Engineer: The target is a DUF2007 domain-containing protein from Bacteroidota, possibly just one domain of it: MEDVKLVFTGSAIEASFIAEILEENGIPFILRDTLDESIIAGWASGSPEDSGLIYVENNDFAKADEVIKVYLSTR

The starting binder is an antibody Fv: VH: EVQLVESGGGLVKPGGSLRLSCAASGFTGLIIQEHWVRQAPGKGLEWVSSISVILGSIYYADSVKGRFTISRDNSGNSLFLQMNSLRVEDTAVYYCARKTFKPVSDDKPEFEWNWGQGTLVTVSS VL: QSVLTQTPSASGTPGQRVTISCSGSRSNSGRYNVYWFQQFPGAAPQLLIYRNTKRPSGVPARFSGSKSDTSASLAISGLRSEDEAHYYCAAMDSSTLEFVFGGGTKVTVL

Computed backbone of the complex, before any changes:
Amino acid sequence: MEDVKLVFTGSAIEASFIAEILEENGIPFILRDTLDESIIAGWASGSPEDSGLIYVENNDFAKADEVIKVYLSTR
Amino acid sequence: EVQLVESGGGLVKPGGSLRLSCAASGFTGLIIQEHWVRQAPGKGLEWVSSISVILGSIYYADSVKGRFTISRDNSGNSLFLQMNSLRVEDTAVYYCARKTFKPVSDDKPEFEWNWGQGTLVTVSS
Amino acid sequence: QSVLTQTPSASGTPGQRVTISCSGSRSNSGRYNVYWFQQFPGAAPQLLIYRNTKRPSGVPARFSGSKSDTSASLAISGLRSEDEAHYYCAAMDSSTLEFVFGGGTKVTVL
């Protein structure tokens, strides 16, 4: 019964940069690499550009979304 | 060329006040955090205060809470530290520092961490 | 005393490998990324390592960082006279939301 929401989907590399920015803003997160997880589990491969996932607690979603939107505006 | 320049240091008696400024120029990219860090003569680095710029969150070391106030102007060109009720143990070189993120344009994306050259604050009778 | 504990000094001859340790706790280096800063005498600090292991542009490959649990290490391989400096580790701390520095390690090249 984890009270977390997905806040970002993208490449694992981009997710790692976003995770660093979230950390510097004091926002706890869970960073997952679904391509790496699917290889370990031995089932269908995922797409590299969608393999990086970031989850945050519900209470942090608005703050995390704001941080991520600012990051994305620099692309 | 990126540059941070501190000013406002000087000699002050205990109980006095000083206002430090840090002027920033030449920066590109996303400003993540701004910091004041101090170093007493012959001693190590001690964090003083930070602003997490995107969310506007402000943090202070316990040793300065209630006495020091960090602020920045809306342009991001200046960072300030108002220091009140100064004590002898506040004697140090005060550095400003800025963490930025350069975007994925035509170079590798990376974080940058830049420091000023420091300004000396001496608190003495 | 520092929340992050560093060995106060380390030395080596040119070409040797020198390792600097940084010991923290679950609330700081165990949870958050570790940074390393290099400071030459009379100069401002400079970023050497971020996110435990990453070198910014311009930092030579002979500098490497690692972290295991709450302990972090900075290694200098192929030690050179220009590496003589103070080295500080740093991390955020979750219990205080403060950024903390280690006490520093003076590296001497013999």

How does it sit?

Analyst: All structures and binding changes here are computed predictions, not measurements. Numbering is sequential along each chain. The Fv covers a mostly helical face, with heavy-chain Leu30, Ile54 and Leu55 on the patch around target Val67 and Val70. Heavy-chain Phe101, Pro109 and Phe111 gather around target Phe17. Nearby, heavy-chain Lys99 forms a salt bridge with target Glu24, and light-chain Arg51 forms one with target Glu20. We compare each step with the reference, the best design so far.

Engineer: What does heavy-chain Phe101Arg do in CDR-H3?

Analyst: It is predicted to strengthen binding and becomes the reference. The phenylalanine lies against target Phe17 and Tyr71. Arginine gives up Phe17 but stays against Tyr71 and hydrogen-bonds to it. That bond may outweigh the nearby positive charge of target Arg75, although hydrogen bonds elsewhere also rearrange.

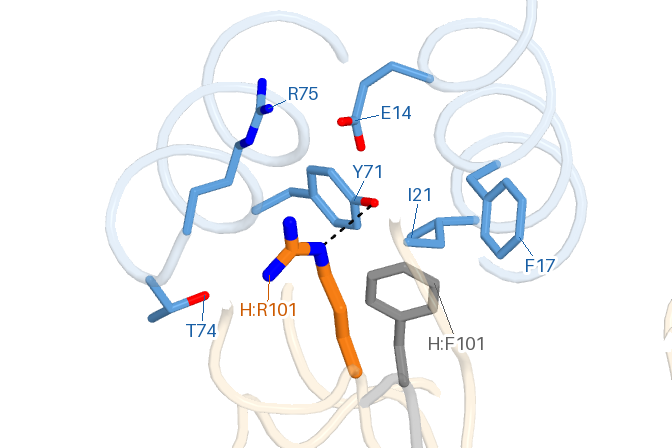
Heavy-chain Phe101Arg near target Phe17, Tyr71 and Arg75, with the old side chain gray, the new one orange and target residues blue. Throughout, dashed lines are the polar contacts of just the one model drawn; only those that persist from model to model count as bonds in the text.

Engineer: And light-chain Arg31Ser in CDR-L1 with Leu97Gln in CDR-L3?

Analyst: Predicted affinity increases, and both are kept. Light-chain position 31 only grazes target Glu23 with either side chain, and position 97 has no stable contact before or after. The contacts do not explain the gain.

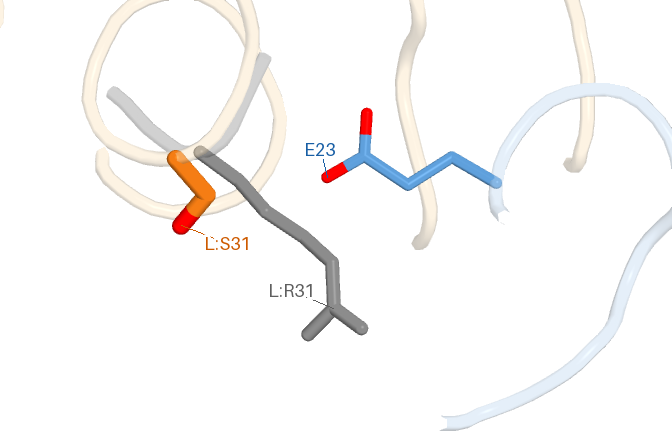
Light-chain Arg31Ser beside target Glu23.

Engineer: What about light-chain Tyr32Phe and Asn33Phe, both in CDR-L1?

Analyst: Predicted affinity is essentially unchanged, so the reference stays. Light-chain position 32 loses its contact with target Glu23, while position 33 trades a hydrogen bond to target Glu20 for packing against it. Light-chain Gln97 also reaches target Gly26, so gains and losses may cancel.

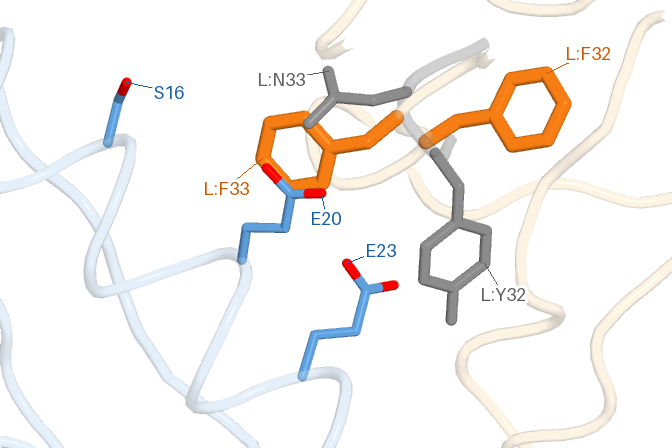
Light-chain Tyr32Phe and Asn33Phe with target Ser16, Glu20 and Glu23.

Engineer: How does heavy-chain Ser52Tyr fare in CDR-H2?

Analyst: It is computed to be unfavorable and is dropped. Serine sits against target Glu24 and Asn25 and hydrogen-bonds to the Glu24 backbone. Tyrosine touches both but loses that bond, and the pose shifts, taking heavy-chain Ile32 off target Ile21. The ring is probably too bulky for this close approach.

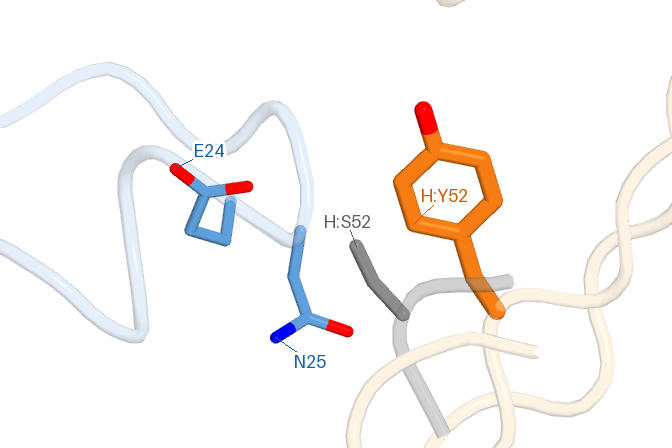
Heavy-chain Ser52Tyr beside target Glu24 and Asn25.

Engineer: Suppose we combine heavy-chain Phe111Thr and Trp113Val in CDR-H3 with light-chain Tyr32Phe.

Analyst: Predicted affinity decreases, and the reference stands. Heavy-chain Phe111 spans target Phe17, Glu20 and Ile21, whereas threonine finds no lasting contact. Heavy-chain position 113 has none either way, light-chain position 32 again leaves target Glu23, and the pose shifts. Losing the ring over a largely hydrophobic patch is a plausible cause, but this step does not isolate it.

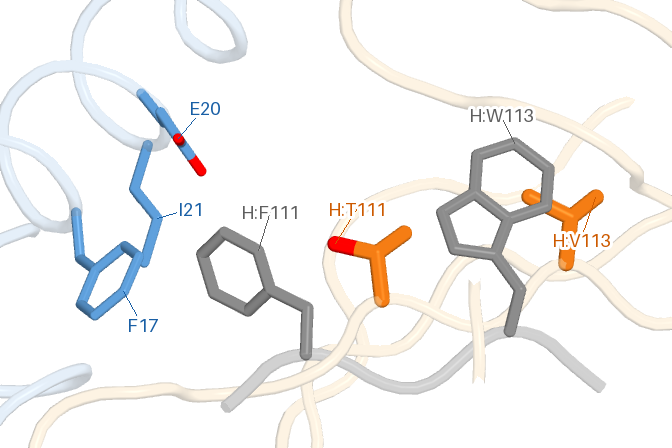
Heavy-chain Phe111Thr and Trp113Val with target Phe17, Glu20 and Ile21.

Engineer: And heavy-chain Pro109Leu in CDR-H3 with light-chain Tyr32Phe?

Analyst: The pair is computed to be roughly neutral and is not kept. Proline touches target Ile13, Glu14 and Phe17, while leucine retains only Phe17. The light chain loses position 32's contact with target Glu23 and position 33's hydrogen bond to target Glu20. The contacts leave unclear why this costs so little.

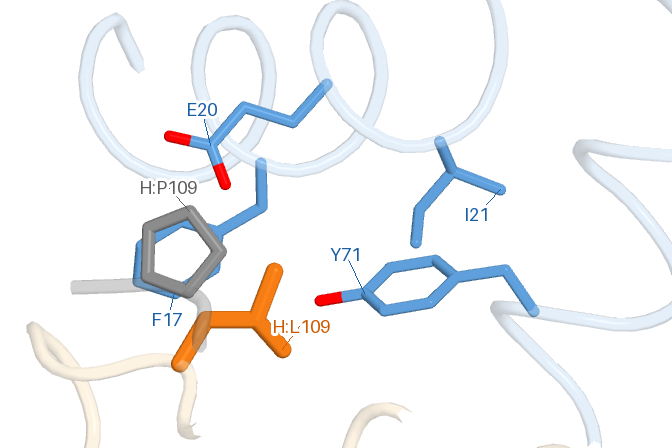
Heavy-chain Pro109Leu near target Phe17 and Ile21, with the old binder laid onto the new pose.

Engineer: What about heavy-chain Leu30Gly in CDR-H1 and Pro109Leu, plus light-chain Met92Arg in CDR-L3?

Analyst: They are predicted to weaken binding greatly and are discarded. In the reference, heavy-chain Leu30 rests on target Val70, Tyr71 and Thr74, the proline on the target's Phe17 patch, and light-chain Met92 on target Glu24. The variant cannot be placed reliably. Glycine removes a hydrophobic side chain and may loosen its loop, but any of the substitutions could contribute.

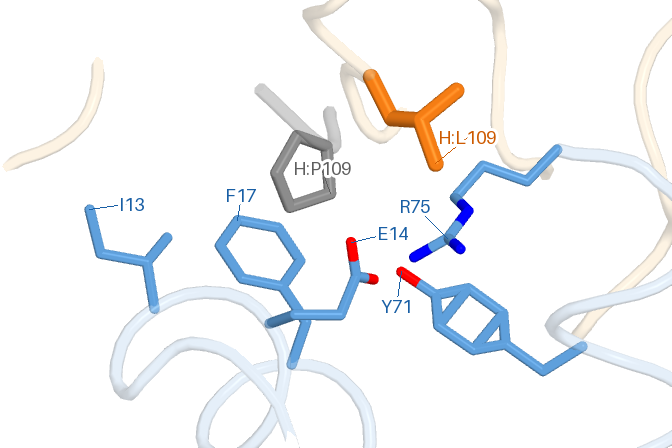
Heavy-chain Pro109Leu laid onto the earlier pose, near target Ile13, Glu14 and Phe17.

Engineer: How do heavy-chain Leu55Phe and Gly56Asp in CDR-H2 do alongside heavy-chain Arg101Ser?

Analyst: Predicted affinity decreases sharply, so none is kept. Heavy-chain Leu55 fits among target Asn25, Lys63, Glu66 and Val67, the glycine brushes Asn25, and the arginine hydrogen-bonds to target Tyr71. No trustworthy pose emerges afterward. Crowding, added negative charge near an acidic surface and loss of the arginine's bond are all possible causes.

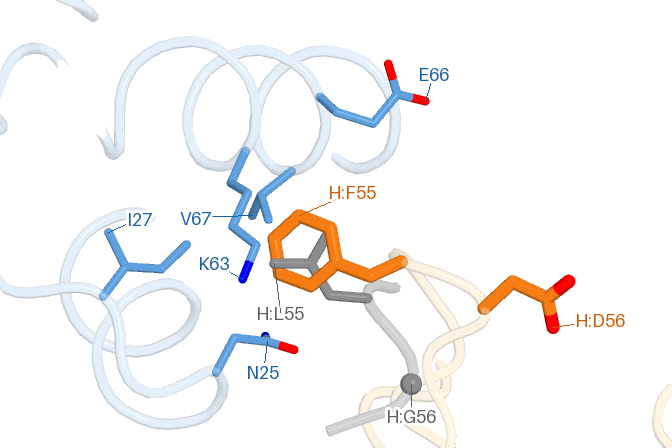
Heavy-chain Leu55Phe and Gly56Asp with target Asn25, Lys63, Glu66 and Val67.

Engineer: And heavy-chain Phe111Leu with light-chain Tyr35Leu in CDR-L1?

Analyst: This step is computed to be highly unfavorable, leaving the reference in place. It removes both the ring covering target Phe17, Glu20 and Ile21 and the tyrosine hydroxyl that bonds to Glu20. The new pose is uncertain. Leucine may be a poor match for a flat ring, though the two effects cannot be separated.

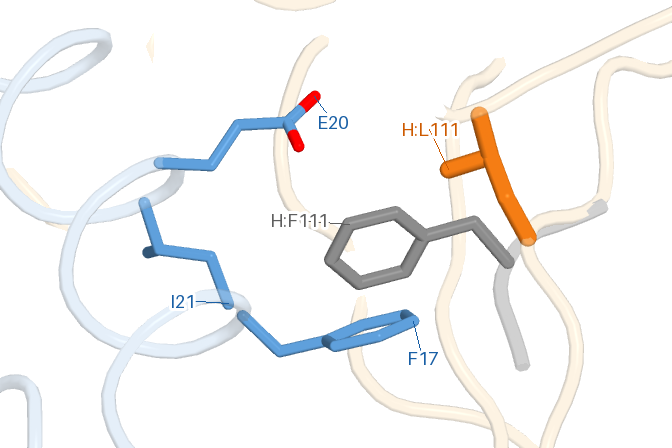
Heavy-chain Phe111Leu laid onto the earlier pose, beside target Phe17, Glu20 and Ile21.

Engineer: What does heavy-chain Lys99Glu do in CDR-H3?

Analyst: It is predicted to weaken binding severely, so lysine stays. In the reference, lysine forms salt bridges with both target Glu20 and Glu24. The variant has no dependable pose, probably because glutamate turns attraction to those carboxylates into repulsion.

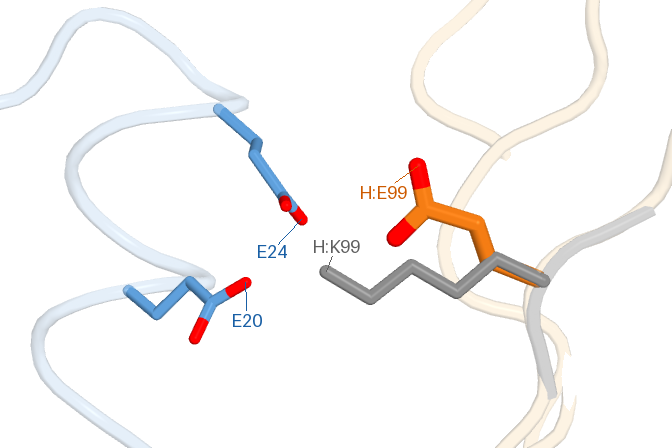
Heavy-chain Lys99Glu laid onto the earlier pose, beside target Glu20 and Glu24.

Engineer: What about heavy-chain Gln33Ser in CDR-H1 and Asp107Asn in CDR-H3, with light-chain Tyr32Phe?

Analyst: The combination is computed to be favorable and becomes the reference. Glutamine only leans on target Glu24, whereas serine hydrogen-bonds to it. Heavy-chain position 107 has no persistent contact either way, and light-chain position 32 lets go of target Glu23. The new bond may help, as may removing a negative charge from a binder facing glutamates, but neither is isolated.

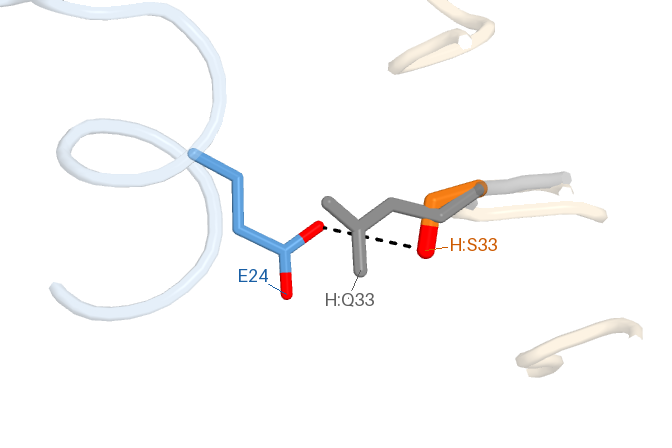
Heavy-chain Gln33Ser beside target Glu24.

Engineer: And heavy-chain Leu30Asp with Leu55Pro?

Analyst: Predicted affinity decreases steeply, and both are dropped. Heavy-chain position 30 leaves target Tyr71 and Thr74 and merely skims Phe17. The proline keeps target Val67 and gains Val70, but loses Asn25, Lys63 and Glu66 as the pose shifts. A charged group and a short, rigid ring probably cannot reproduce the leucines' packing.

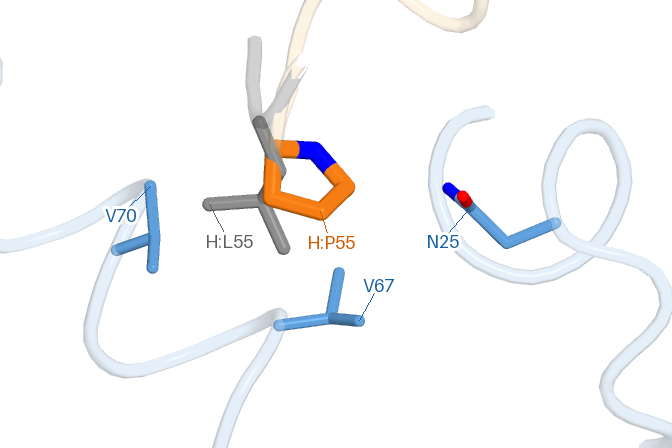
Heavy-chain Leu55Pro near target Asn25, Val67 and Val70, with the old binder laid onto the new pose.

Engineer: How does heavy-chain Pro109Leu fare alone?

Analyst: It is computed to be strongly unfavorable, so proline remains. Proline rests on target Ile13 and Phe17, and the leucine variant has no reliable placement. Yet the earlier variant with this leucine and light-chain Phe32 is roughly neutral against its own reference, and lacks only heavy-chain Gln33Ser and Asp107Asn. Proline's rigidity may matter more with those present, though the contacts do not show why.

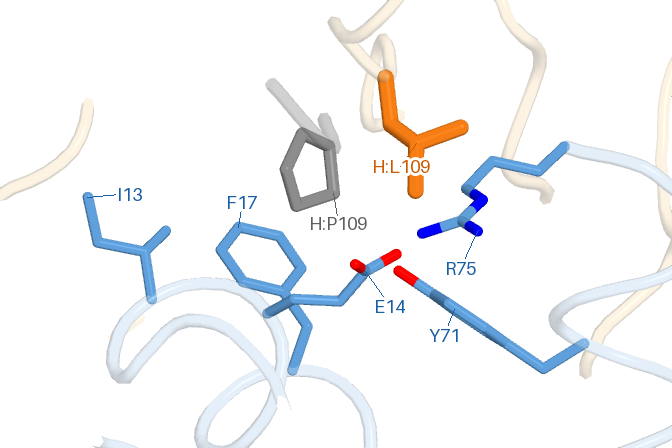
Heavy-chain Pro109Leu laid onto the earlier pose, with target Ile13, Glu14 and Phe17.

Engineer: What about heavy-chain Pro103Ile in CDR-H3 with light-chain Tyr35Asn?

Analyst: Together they are predicted to strengthen binding, and both enter the reference. Isoleucine reaches target Arg75, where the reference's proline has no stable contact. Asparagine gives up the tyrosine's hydrogen bond to target Glu20. Elsewhere, heavy-chain Ser52 regains a bond to the target Glu24 backbone, while heavy-chain Ser57 loses one to target Asn25. The added packing may help, but credit belongs to the pair.

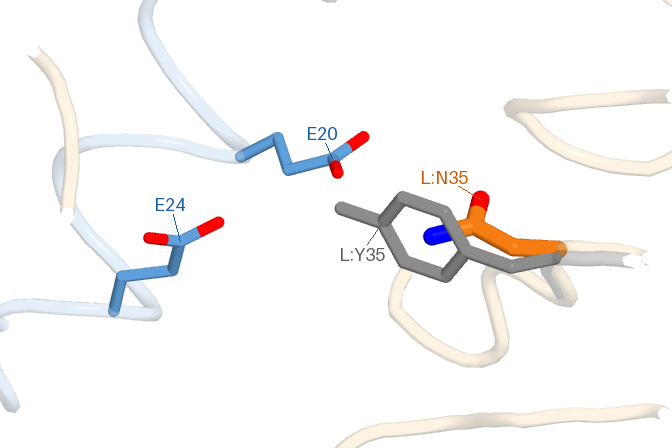
Light-chain Tyr35Asn with target Glu20 and Glu24.

Engineer: And heavy-chain Phe111His with light-chain Met92Asn?

Analyst: Predicted affinity decreases, so the reference holds. The binder adopts a different pose, in which histidine hydrogen-bonds to target Glu20 but lacks phenylalanine's contacts with Phe17 and Ile21. Light-chain position 92 keeps target Glu24 and loses Glu23. A polar bond seems not to repay the lost packing.

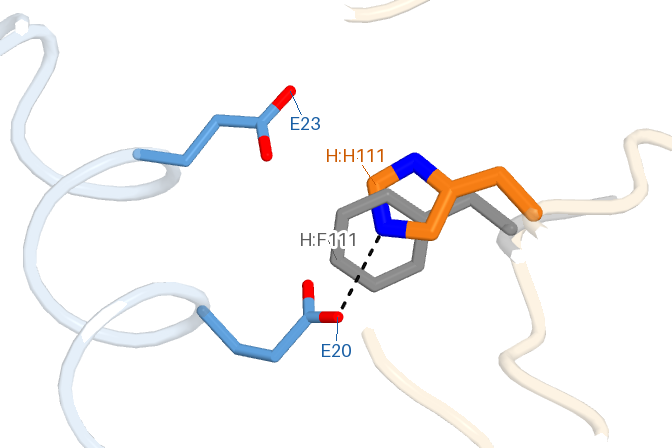
Heavy-chain Phe111His near target Glu20 and Glu23, with the old binder laid onto the new pose.

Engineer: Which design is best overall?

Analyst: The predictions favor this one: VH: EVQLVESGGGLVKPGGSLRLSCAASGFTGLIISEHWVRQAPGKGLEWVSSISVILGSIYYADSVKGRFTISRDNSGNSLFLQMNSLRVEDTAVYYCARKTRKIVSDNKPEFEWNWGQGTLVTVSS VL: QSVLTQTPSASGTPGQRVTISCSGSRSNSGSFNVNWFQQFPGAAPQLLIYRNTKRPSGVPARFSGSKSDTSASLAISGLRSEDEAHYYCAAMDSSTQEFVFGGGTKVTVL

It carries heavy-chain Gln33Ser, Phe101Arg, Pro103Ile and Asp107Asn, with light-chain Arg31Ser, Tyr32Phe, Tyr35Asn and Leu97Gln. Its predicted affinity is far higher than the starting design's, and its interface is modelled with confidence.

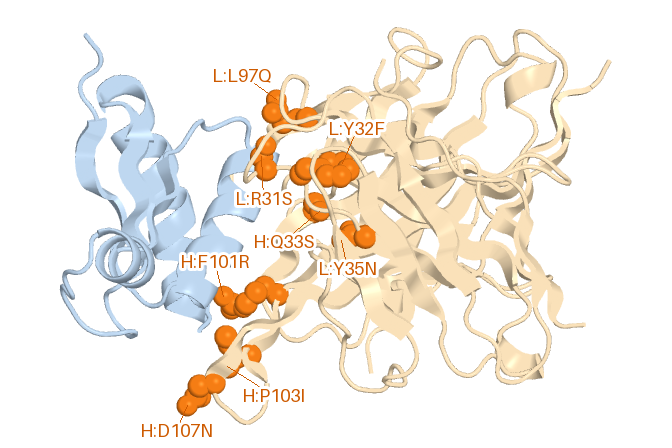
The whole final complex, with the target pale blue, the binder pale orange and side chains that differ from the start as orange spheres.

Engineer: What does this target want from a binder?

Analyst: The predictions favor positive charge and hydrogen-bond donors facing target Glu20 and Glu24. Heavy-chain Lys99 and light-chain Arg51 supply the charge, while small heavy-chain Ser33 and Ser52 bond to Glu24.

Around that center, they favor hydrophobic packing: heavy-chain Phe111 and Pro109 on target Phe17, heavy-chain Ile32 on target Ile21, and heavy-chain Leu30, Ile54 and Leu55 along the target helix from Lys63 to Thr74. Near target Tyr71, they prefer a long side chain that both packs and hydrogen-bonds, as heavy-chain Arg101 does.

In the heavy chain, they argue against an acid at 99, a bulky ring at 52 and, in this design, leucine at 109. Replacing heavy-chain Leu30, Leu55 or Phe111 also looks risky, though that evidence comes only from combined substitutions.